Researcher: The target is a DUF1858 domain-containing protein: MKNTITKDMTFGELVQKYPTAAQVLALYGLHCIGCHIGIYETIEQGSKAHGLTDTQIKEMLEKLNQAV

The starting nanobody, numbered sequentially along its chain, is: DVQLVESGGGLVQPGGSLRLSCAASGRIDSNTVLGWFRQAPGKEREFVVAILEIGVTRDAVSLEGRFTISRDNAKNTVYLQINSLRPEDTAVYYCASIDVSEFPRSIRRGHADYWGQGTLVTVSS

A model of the two together, with the target as the first chain:
């Protein structure tokens, strides 16, 4: 079971530790980290602000953990 | 430019399975999403499933996991395994490529940057 990336991690932490995460984020419409998405926001906070549902956030986190 | 050539369509019975192939060529990089859309008679083209070069996939929720995409990066070929076929799956299946930044719009609007010519899947009733 791989649960390295959680909803409470910030976008800054995520992309610094796992550069490939940017591609997965873009697949869900979350692109331009540091531009339109705050690097200090948690994955949950930023994703909700950009219109993702809780179900979509859960799915995205699963895909992120598959990619690392 | 990207060129896409689908194959593997045909006539199948309900409950059967089919494997479609799409050979891709041209400018393909890590930001290129390859995937499948379909268009049933009288309906709009709809998203089925897509895959990144890194192997991460996203599929349409309405298809309930019956459609599985895989990718052979050495051959630039994607495959669509369609299981438990139903008459409602009768459609022309299109291979497509999309820049990842445009992908969310592709799901809602059936848009892609490049399309294949399509391959027909007919499920008998």
């Amino acid at each position: 079971m791989k649960n390295t990336i959680t909803k409470d991690m910030t976008f800054g932490e995520l992309v610094q530790k796992y550069p490939t995460a940017a591609q997965v984020l873009a697949l869900y419409g979350l692109h331009c980290i540091g531009c339109h998405i705050g690097i200090y926001e948690t994955i949950e906070q930023g994703s909700k602000a950009h219109g993702l549902t809780d179900t979509q956030i859960k799915e995205m986190l699963e895909k992120l953990n598959q990619a690392v | 430019d990207v060129q896409l050539v689908e194959s593997g369509g045909g006539l199948v019975q309900p409950g059967g399975s089919l494997r479609l192939s799409c050979a891709a060529s041209g400018r393909i990089d890590s930001n290129t999403v390859l995937g499948w859309f379909r268009q049933a008679p009288g309906k709009e083209r709809e998203f089925v499933v897509a895959i990144l070069e890194i192997g991460v996939t996203r599929d349409a929720v309405s298809l309930e996991g019956r459609f599985t995409i895989s990718r052979d990066n050495a051959k630039n070929t994607v495959y669509l395994q369609i299981n438990s076929l139903r008459p409602e799956d009768t459609a022309v299946y299109y291979c497509a490529s999309i820049d990842v930044s445009e992908f969310p719009r592709s799901i809602r609007r059936g848009h892609a940057d490049y399309w294949g010519q399509g391959t027909l899947v007919t499920v008998s009733s």

Modeller: All structures and binding effects here are computed predictions, not measurements.

Researcher: What happens with I54Y, R58Q and S101Q in the binder?

Modeller: Predicted affinity falls sharply. In the parent sequence, Arg58 of the binder's CDR2 loop hydrogen-bonds to the backbone of target Leu27 and rests against target Tyr28, while binder Ile54 and Ser101 only graze the surface. The variant has no reliable bound structure. Glutamine may be too short to replace arginine, but any of the three mutations could contribute.

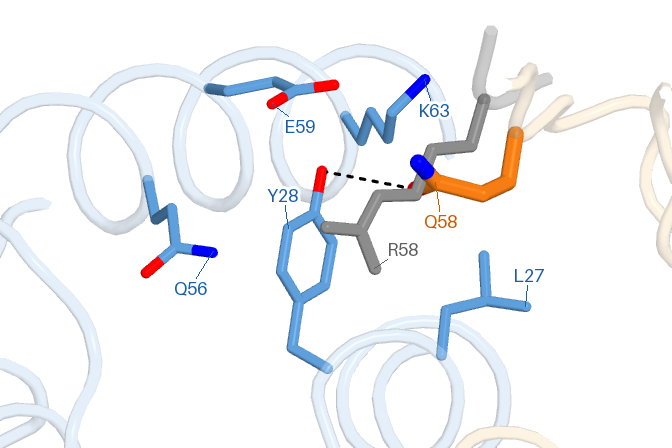
R58Q near target Leu27 and Tyr28, with the old side chain gray, the new one orange and target residues blue. Here and below, any dashes link polar atoms that lie close in one sampled model; the text counts only contacts that most of the models share.

Researcher: What about S30H, V33E and T57E?

Modeller: Modelled affinity falls steeply. Binder Thr57, in CDR2, originally hydrogen-bonds to target Lys63, while Ser30 and Val33, in CDR1, brush target Gln23 and Leu27 respectively. The variant cannot be placed confidently. Glutamate beside a hydrophobic leucine could be costly, since burying a charge strips away its water.

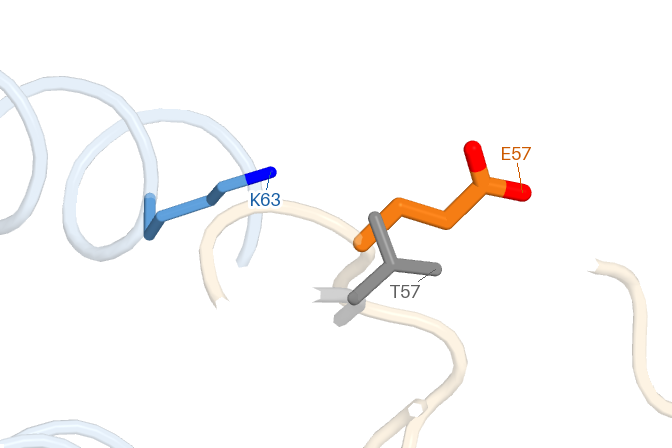
T57E beside target Lys63, with the variant overlaid on the parent's pose.

Researcher: And S30K with T57D?

Modeller: Again, predicted affinity falls a long way. Aspartate might seem a natural partner for target Lys63, but no dependable pose emerges to support a salt bridge. The geometry of binder Thr57's hydrogen bonding may matter more than charge, though the new lysine near target Gln23 could also be responsible.

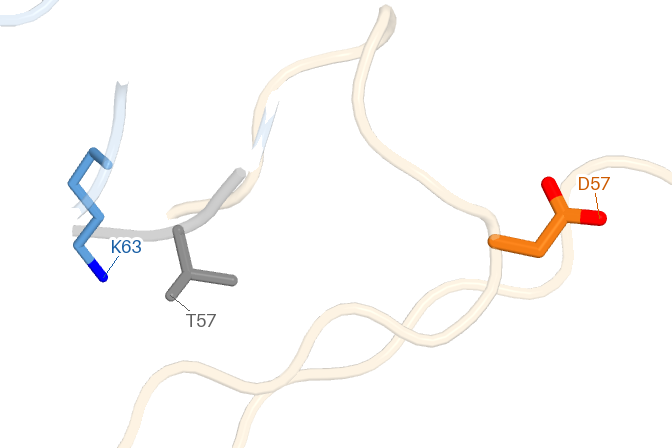
T57D beside target Lys63, with the variant overlaid on the parent's pose.

Researcher: How do I54L, R58F and P104S fare?

Modeller: They bring a large fall in computed affinity. Phenylalanine's side chain cannot donate arginine's hydrogen bond to the target Leu27 backbone. Serine may loosen CDR3, where the rigid Pro104 lies against target Gly29, and leucine reshapes a marginal CDR2 contact. These are inferences, as the variant's placement is uncertain.

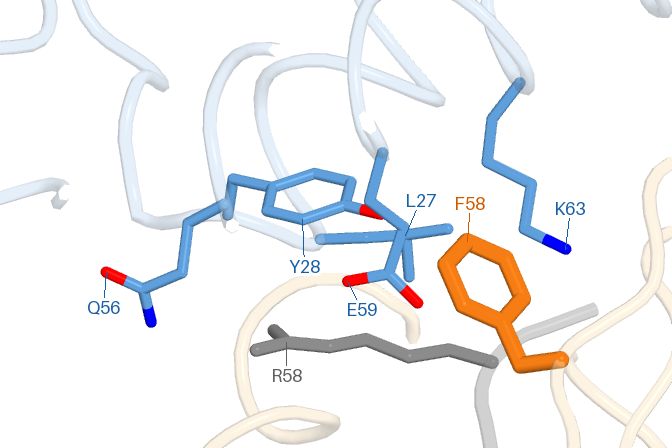
R58F with target Leu27, Tyr28 and Glu59.

Researcher: What do S30Q and V56F do?

Modeller: Predicted affinity falls. Binder Val56, in CDR2, nestles against target Val24 and Lys63, where a phenyl ring may be too bulky. With no trustworthy pose, that cannot be separated from the effect of lengthening binder Ser30 near target Gln23.

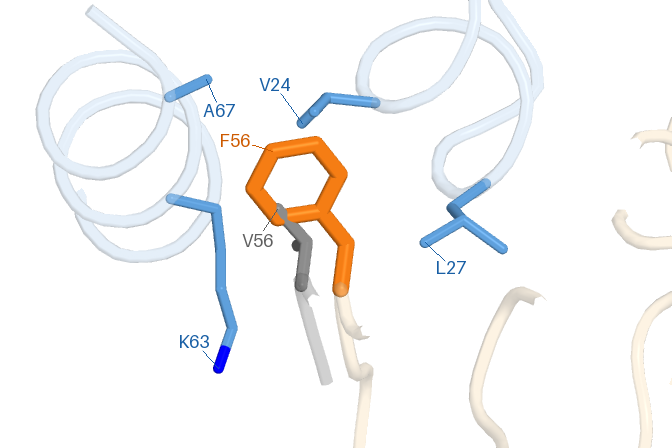
V56F among target Val24, Leu27, Lys63 and Ala67.

Researcher: What about E53Q and I107A?

Modeller: Predicted affinity rises, and this variant becomes the parent sequence. Neither binder position, 53 in CDR2 or 107 in CDR3, touches the target consistently before or after, so their contacts do not explain the gain. Removing a charge and trimming a side chain might act indirectly on loop shape.

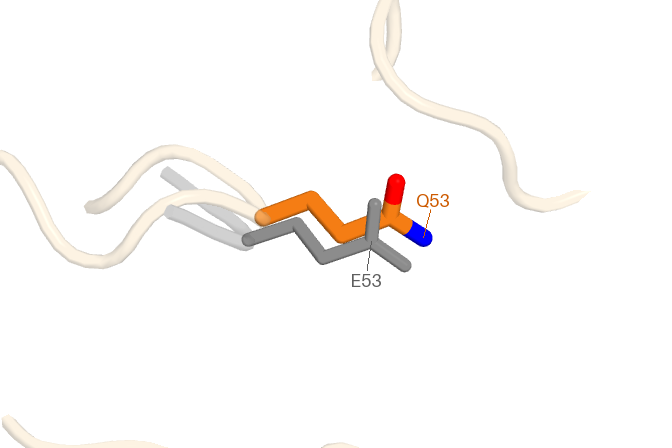
E53Q, with no target residue near enough to draw.

Researcher: On that parent sequence, what follows from T57E, R58W and S101H?

Modeller: Expected affinity falls heavily. The mutations replace binder Thr57 and Arg58, which hydrogen-bond to target Lys63 and Leu27, and enlarge CDR3's Ser101 beside target His31. No clear binding mode remains, plausibly because neighbouring polar anchors are disturbed together.

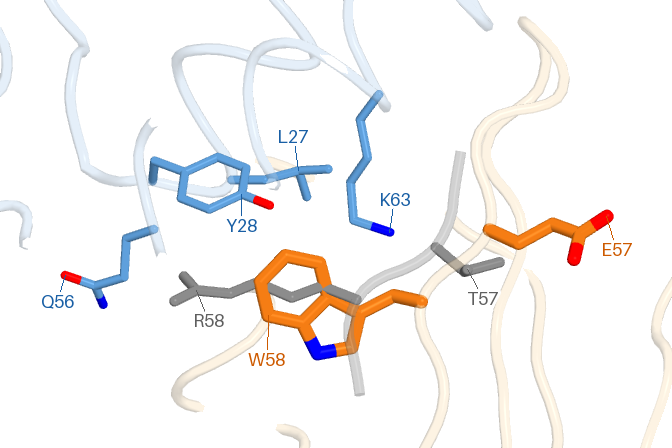
R58W and T57E with target Leu27, Tyr28 and Lys63.

Researcher: And R58W with S101Q?

Modeller: The fall in predicted affinity is also large. Binder Thr57 is intact, yet the pose is unresolved. Tryptophan offers a broad surface for target Leu27 and Tyr28, but its rigid ring may not reach the backbone as arginine does. The glutamine near target His31 may share the blame.

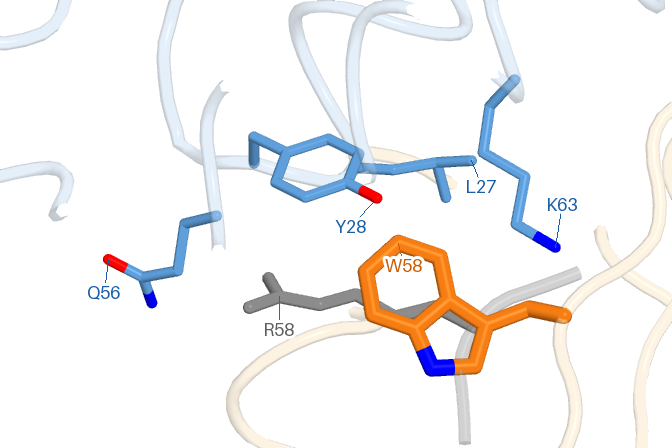
R58W with target Leu27, Tyr28 and Gln56.

Researcher: How about R58L and S101A?

Modeller: Modelled affinity falls markedly. Alanine only removes a hydroxyl from a residue that skims target His31, whereas leucine gives up arginine's charge, reach and side-chain hydrogen bond to target Leu27. That makes R58L the likelier cause, although the new contacts cannot be read reliably.

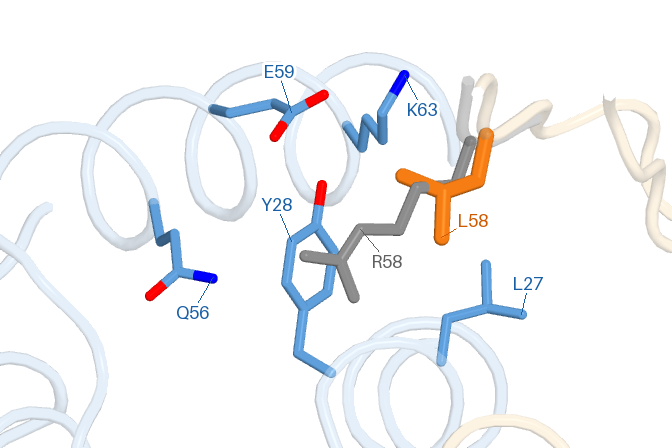
R58L with target Leu27, Tyr28 and Glu59.

Researcher: What if R58F is paired with P104S?

Modeller: Predicted affinity falls far below that of the parent sequence. There, binder Arg58 leans on target Leu27 and Tyr28, and binder Pro104 on target Tyr28 and Gly29. Both mutations therefore alter the hold on one short stretch, which may be why no convincing complex appears.

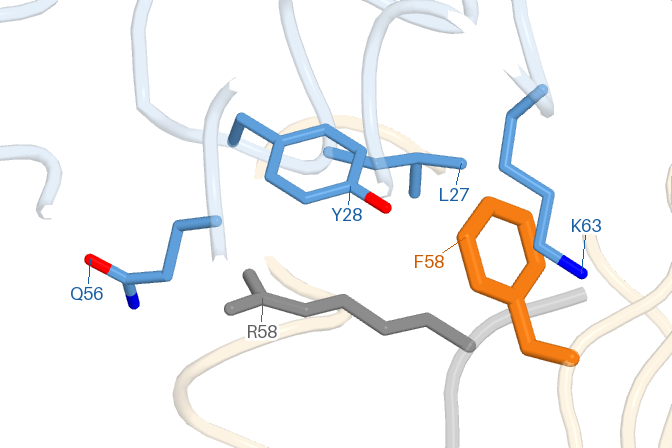
R58F with target Leu27, Tyr28 and Lys63.

Researcher: And V33F with R58F?

Modeller: This pair lowers computed affinity greatly. Binder Val33 and Arg58 both sit against target Leu27 in the parent sequence. Two aromatic rings could crowd that leucine while sacrificing the hydrogen bond to its backbone, but the variant's pose is too uncertain to tell.

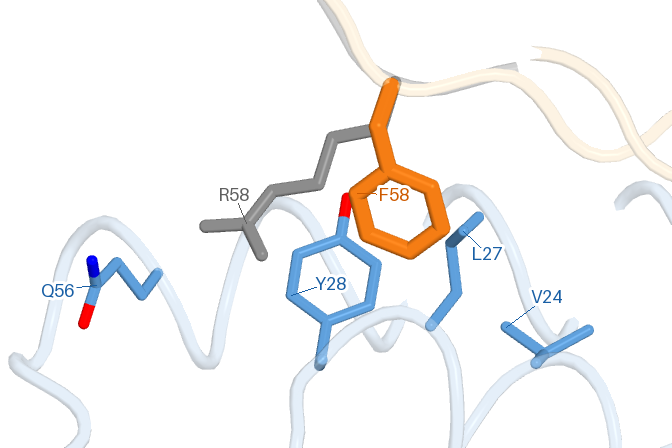
R58F near target Val24, Leu27 and Tyr28, with the variant overlaid on the parent's pose.

Researcher: What comes of S30D and L52F?

Modeller: Predicted affinity falls sharply. Binder Leu52, in CDR2, fits against target Gln23 and Leu27, and phenylalanine may overfill that space. Aspartate also adds a charge where binder Ser30 lightly meets target Gln23. The variant finds no well-defined position.

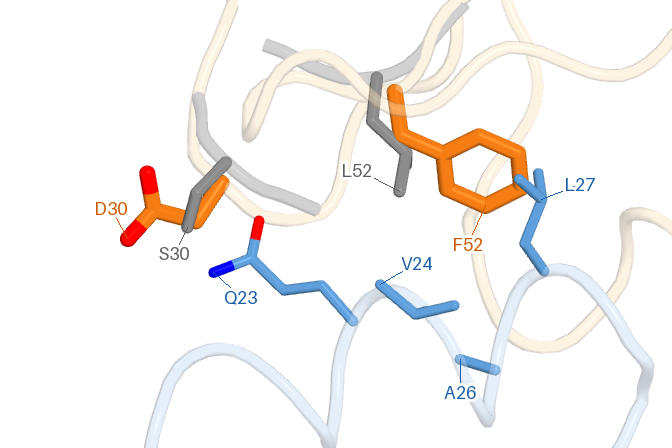
L52F and S30D near target Gln23 and Leu27, with the variant overlaid on the parent's pose.

Researcher: What about S30D, R58F and P104S together?

Modeller: There is a steep fall in expected affinity. As with R58F and P104S alone, the binder residues holding target Leu27 through Gly29 are replaced and no credible pose results. Adding aspartate in CDR1 does not rescue that pair.

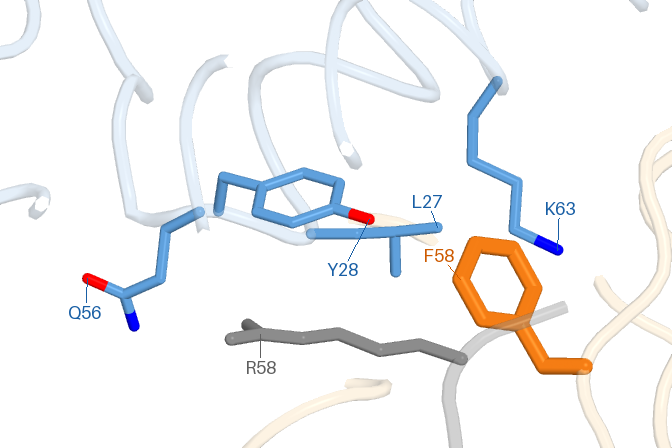
R58F with target Leu27, Tyr28 and Gln56.

Researcher: How do V33Y and F103V compare with the parent sequence?

Modeller: Modelled affinity is much lower. Binder Val33 and CDR3's Phe103 both contact target Leu27, and the latter's backbone hydrogen-bonds to target His31. Enlarging one side chain while shrinking the other may spoil their shared fit, though the new arrangement is undetermined.

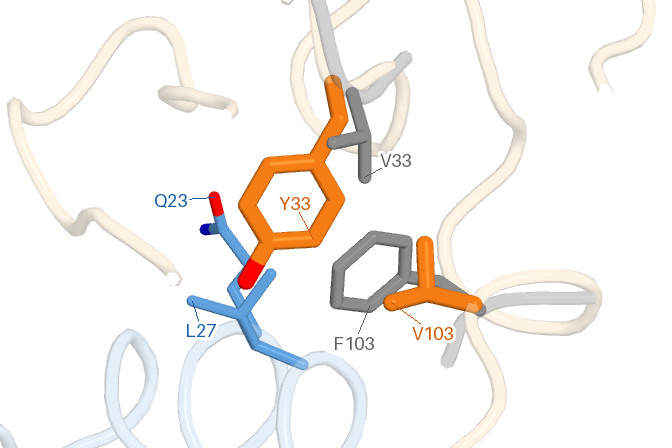
F103V and V33Y near target Gln23 and Leu27, with the variant overlaid on the parent's pose.

Researcher: And L52V with P104A?

Modeller: Predicted affinity rises, so both mutations join the parent sequence. Binder Val52 keeps leucine's contacts with target Gln23 and Leu27, while binder Ala104 only grazes target Gly29, giving up proline's packing there and against target Tyr28.

Elsewhere, the backbones of binder Gln53 and Ile54 gain hydrogen bonds to target Gln23, and Ile54 settles against target Thr20, although binder Thr57 loses a hydrogen bond to target Lys63. The smaller side chains may let CDR2 seat differently on the target helix, but neither mutation can be credited alone.

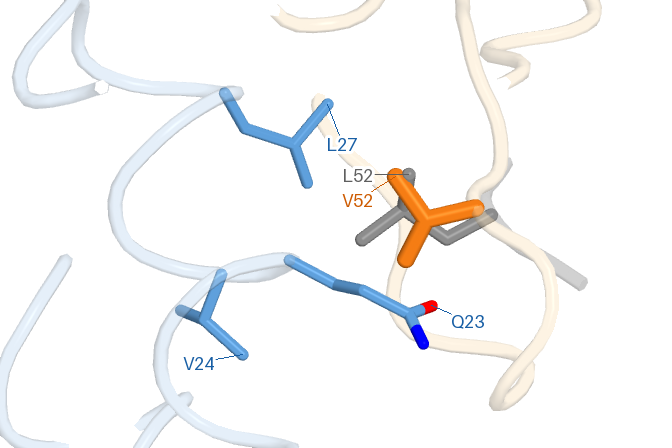
L52V with target Gln23, Val24 and Leu27.

Researcher: From there, what do S101V and F103W do?

Modeller: Computed affinity falls substantially. In the parent sequence, binder Ser101 now lies against target His31 and hydrogen-bonds to it through the binder backbone, while Phe103 presses on target Leu27. In the variant the pose shifts, binder Val101 has no lasting contact, and Trp103 merely brushes that leucine. The extra bulk may displace CDR3.

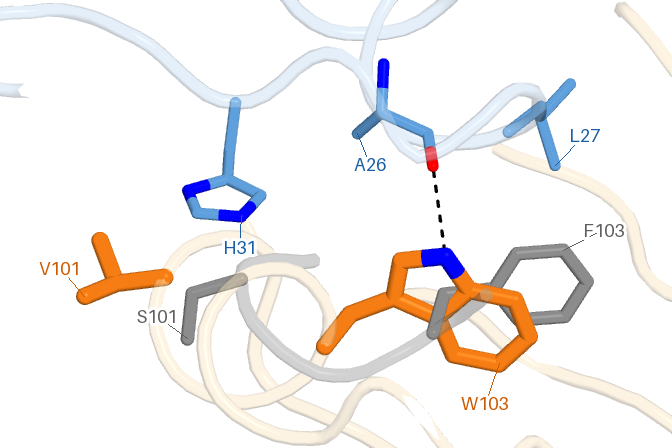
F103W and S101V with target Ala26, Leu27 and His31.

Researcher: How about S30D and V56Q?

Modeller: Predicted affinity falls steeply. Glutamine puts a longer, polar side chain where binder Val56 meets target Val24 and Lys63, a spot that seems to suit a compact hydrophobic group. The aspartate near target Gln23 may also contribute, and there is no dependable pose to distinguish them.

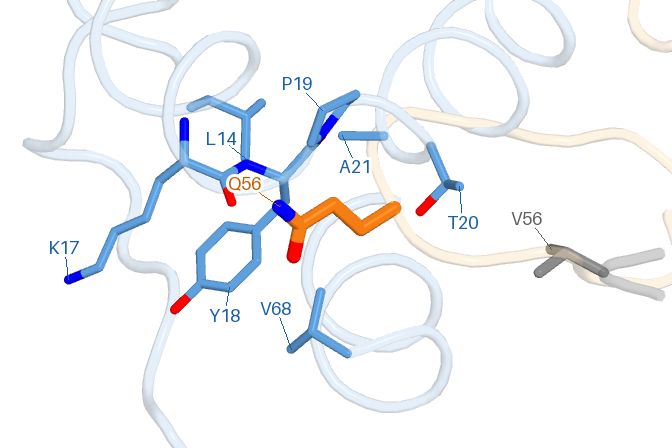
V56Q with target Tyr18, Pro19, Thr20 and Ala21, with the variant overlaid on the parent's pose.

Researcher: What happens with S30E, V100F and F103M?

Modeller: Modelled affinity rises, and all three are carried into the parent sequence. In CDR3, Val100 touches target Ala26, whereas its replacement Phe100 lies against target Leu27 and Tyr28. Binder Met103 makes no persistent contact, so the aromatic packing on that leucine effectively moves from position 103 to 100. Binder Glu30 engages target Gln23 more fully than serine does.

Binder Asn31, Val33 and Val56 also gain contacts with target His31, Ala26 and Leu27 respectively. In exchange, target Gln23 loses its packing with binder Val52 and its hydrogen bond to binder Gln53, and binder Ser101 no longer bonds to target His31. The new ring is a plausible driver, but no variant isolates it.

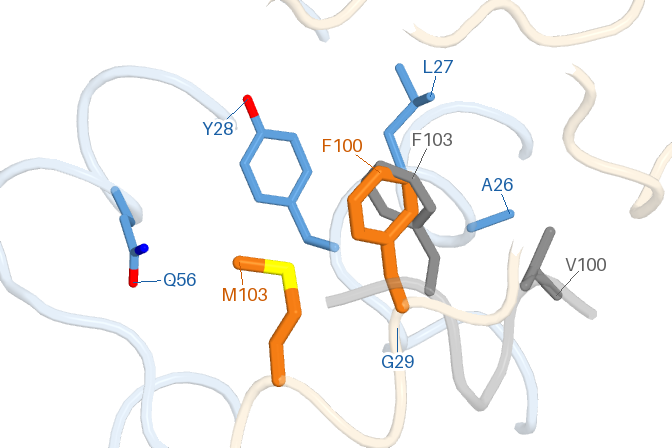
V100F and F103M near target Ala26, Leu27 and Tyr28, with the old binder overlaid on the new pose.

Researcher: And I51W with R58L?

Modeller: They cause a large fall in predicted affinity. Leucine removes binder Arg58's hydrogen bond to the target Leu27 backbone, and tryptophan adds considerable bulk at CDR2's Ile51, which scarcely reaches that residue. Either could explain why the variant has no reliable pose.

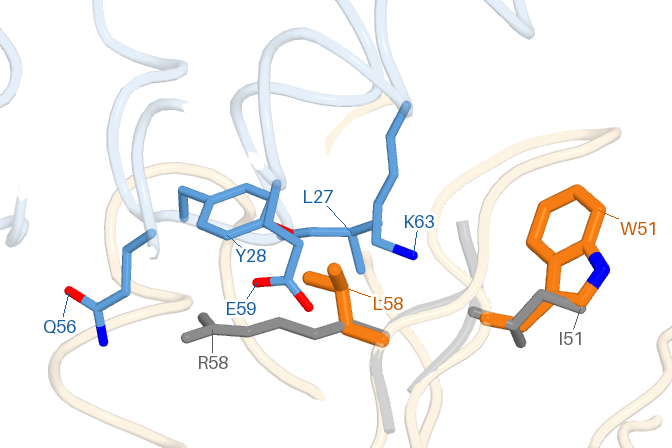
R58L and I51W near target Leu27 and Tyr28, with the variant overlaid on the parent's pose.

Researcher: Which design is best overall?

Modeller: It is the one carrying S30E, L52V, E53Q, V100F, F103M, P104A and I107A. Its predicted affinity is far above the starting design's, with moderate confidence in the modelled interface.

Its sequence is: DVQLVESGGGLVQPGGSLRLSCAASGRIDENTVLGWFRQAPGKEREFVVAIVQIGVTRDAVSLEGRFTISRDNAKNTVYLQINSLRPEDTAVYYCASIDFSEMARSARRGHADYWGQGTLVTVSS

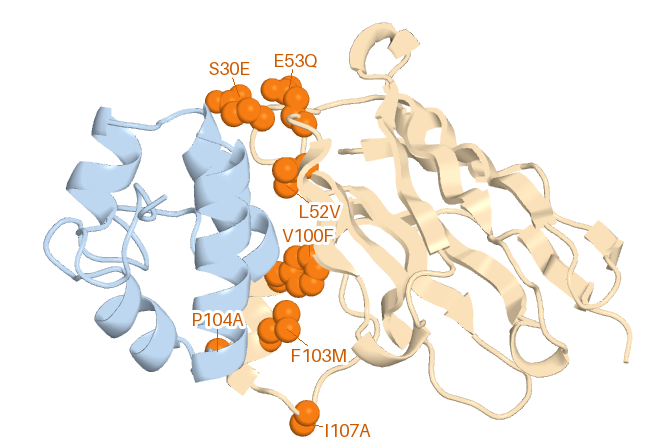
The final complex, with the target pale blue, the binder pale orange and side chains that differ from the start as orange spheres.

Researcher: What does this target want from a binder?

Modeller: The predictions favor hydrophobic cover for target Leu27 and Tyr28, supported by hydrogen bonds. Binder Arg58 supplies both, and every variant replacing it fares much worse, though always alongside other mutations. Compact valines at binder positions 33, 52 and 56 suit the helix around target Val24, Ala26 and Leu27, together with an aromatic ring from CDR3, Phe100 in the best design.

Around that core, binder Ile54 and Thr57 offer backbone hydrogen bonds to target Gln23 and Lys63. The binder's polar Glu30 and Asn31 meet target Gln23 and His31, and its small Ala104 rests against target His50.

The predictions disfavor variants with aromatic bulk at binder positions 33, 51, 52 or 56, acidic residues at 33 or 57, or glutamine at 56. Because every variant combines mutations, these preferences are inferred from patterns and are not established for any single position.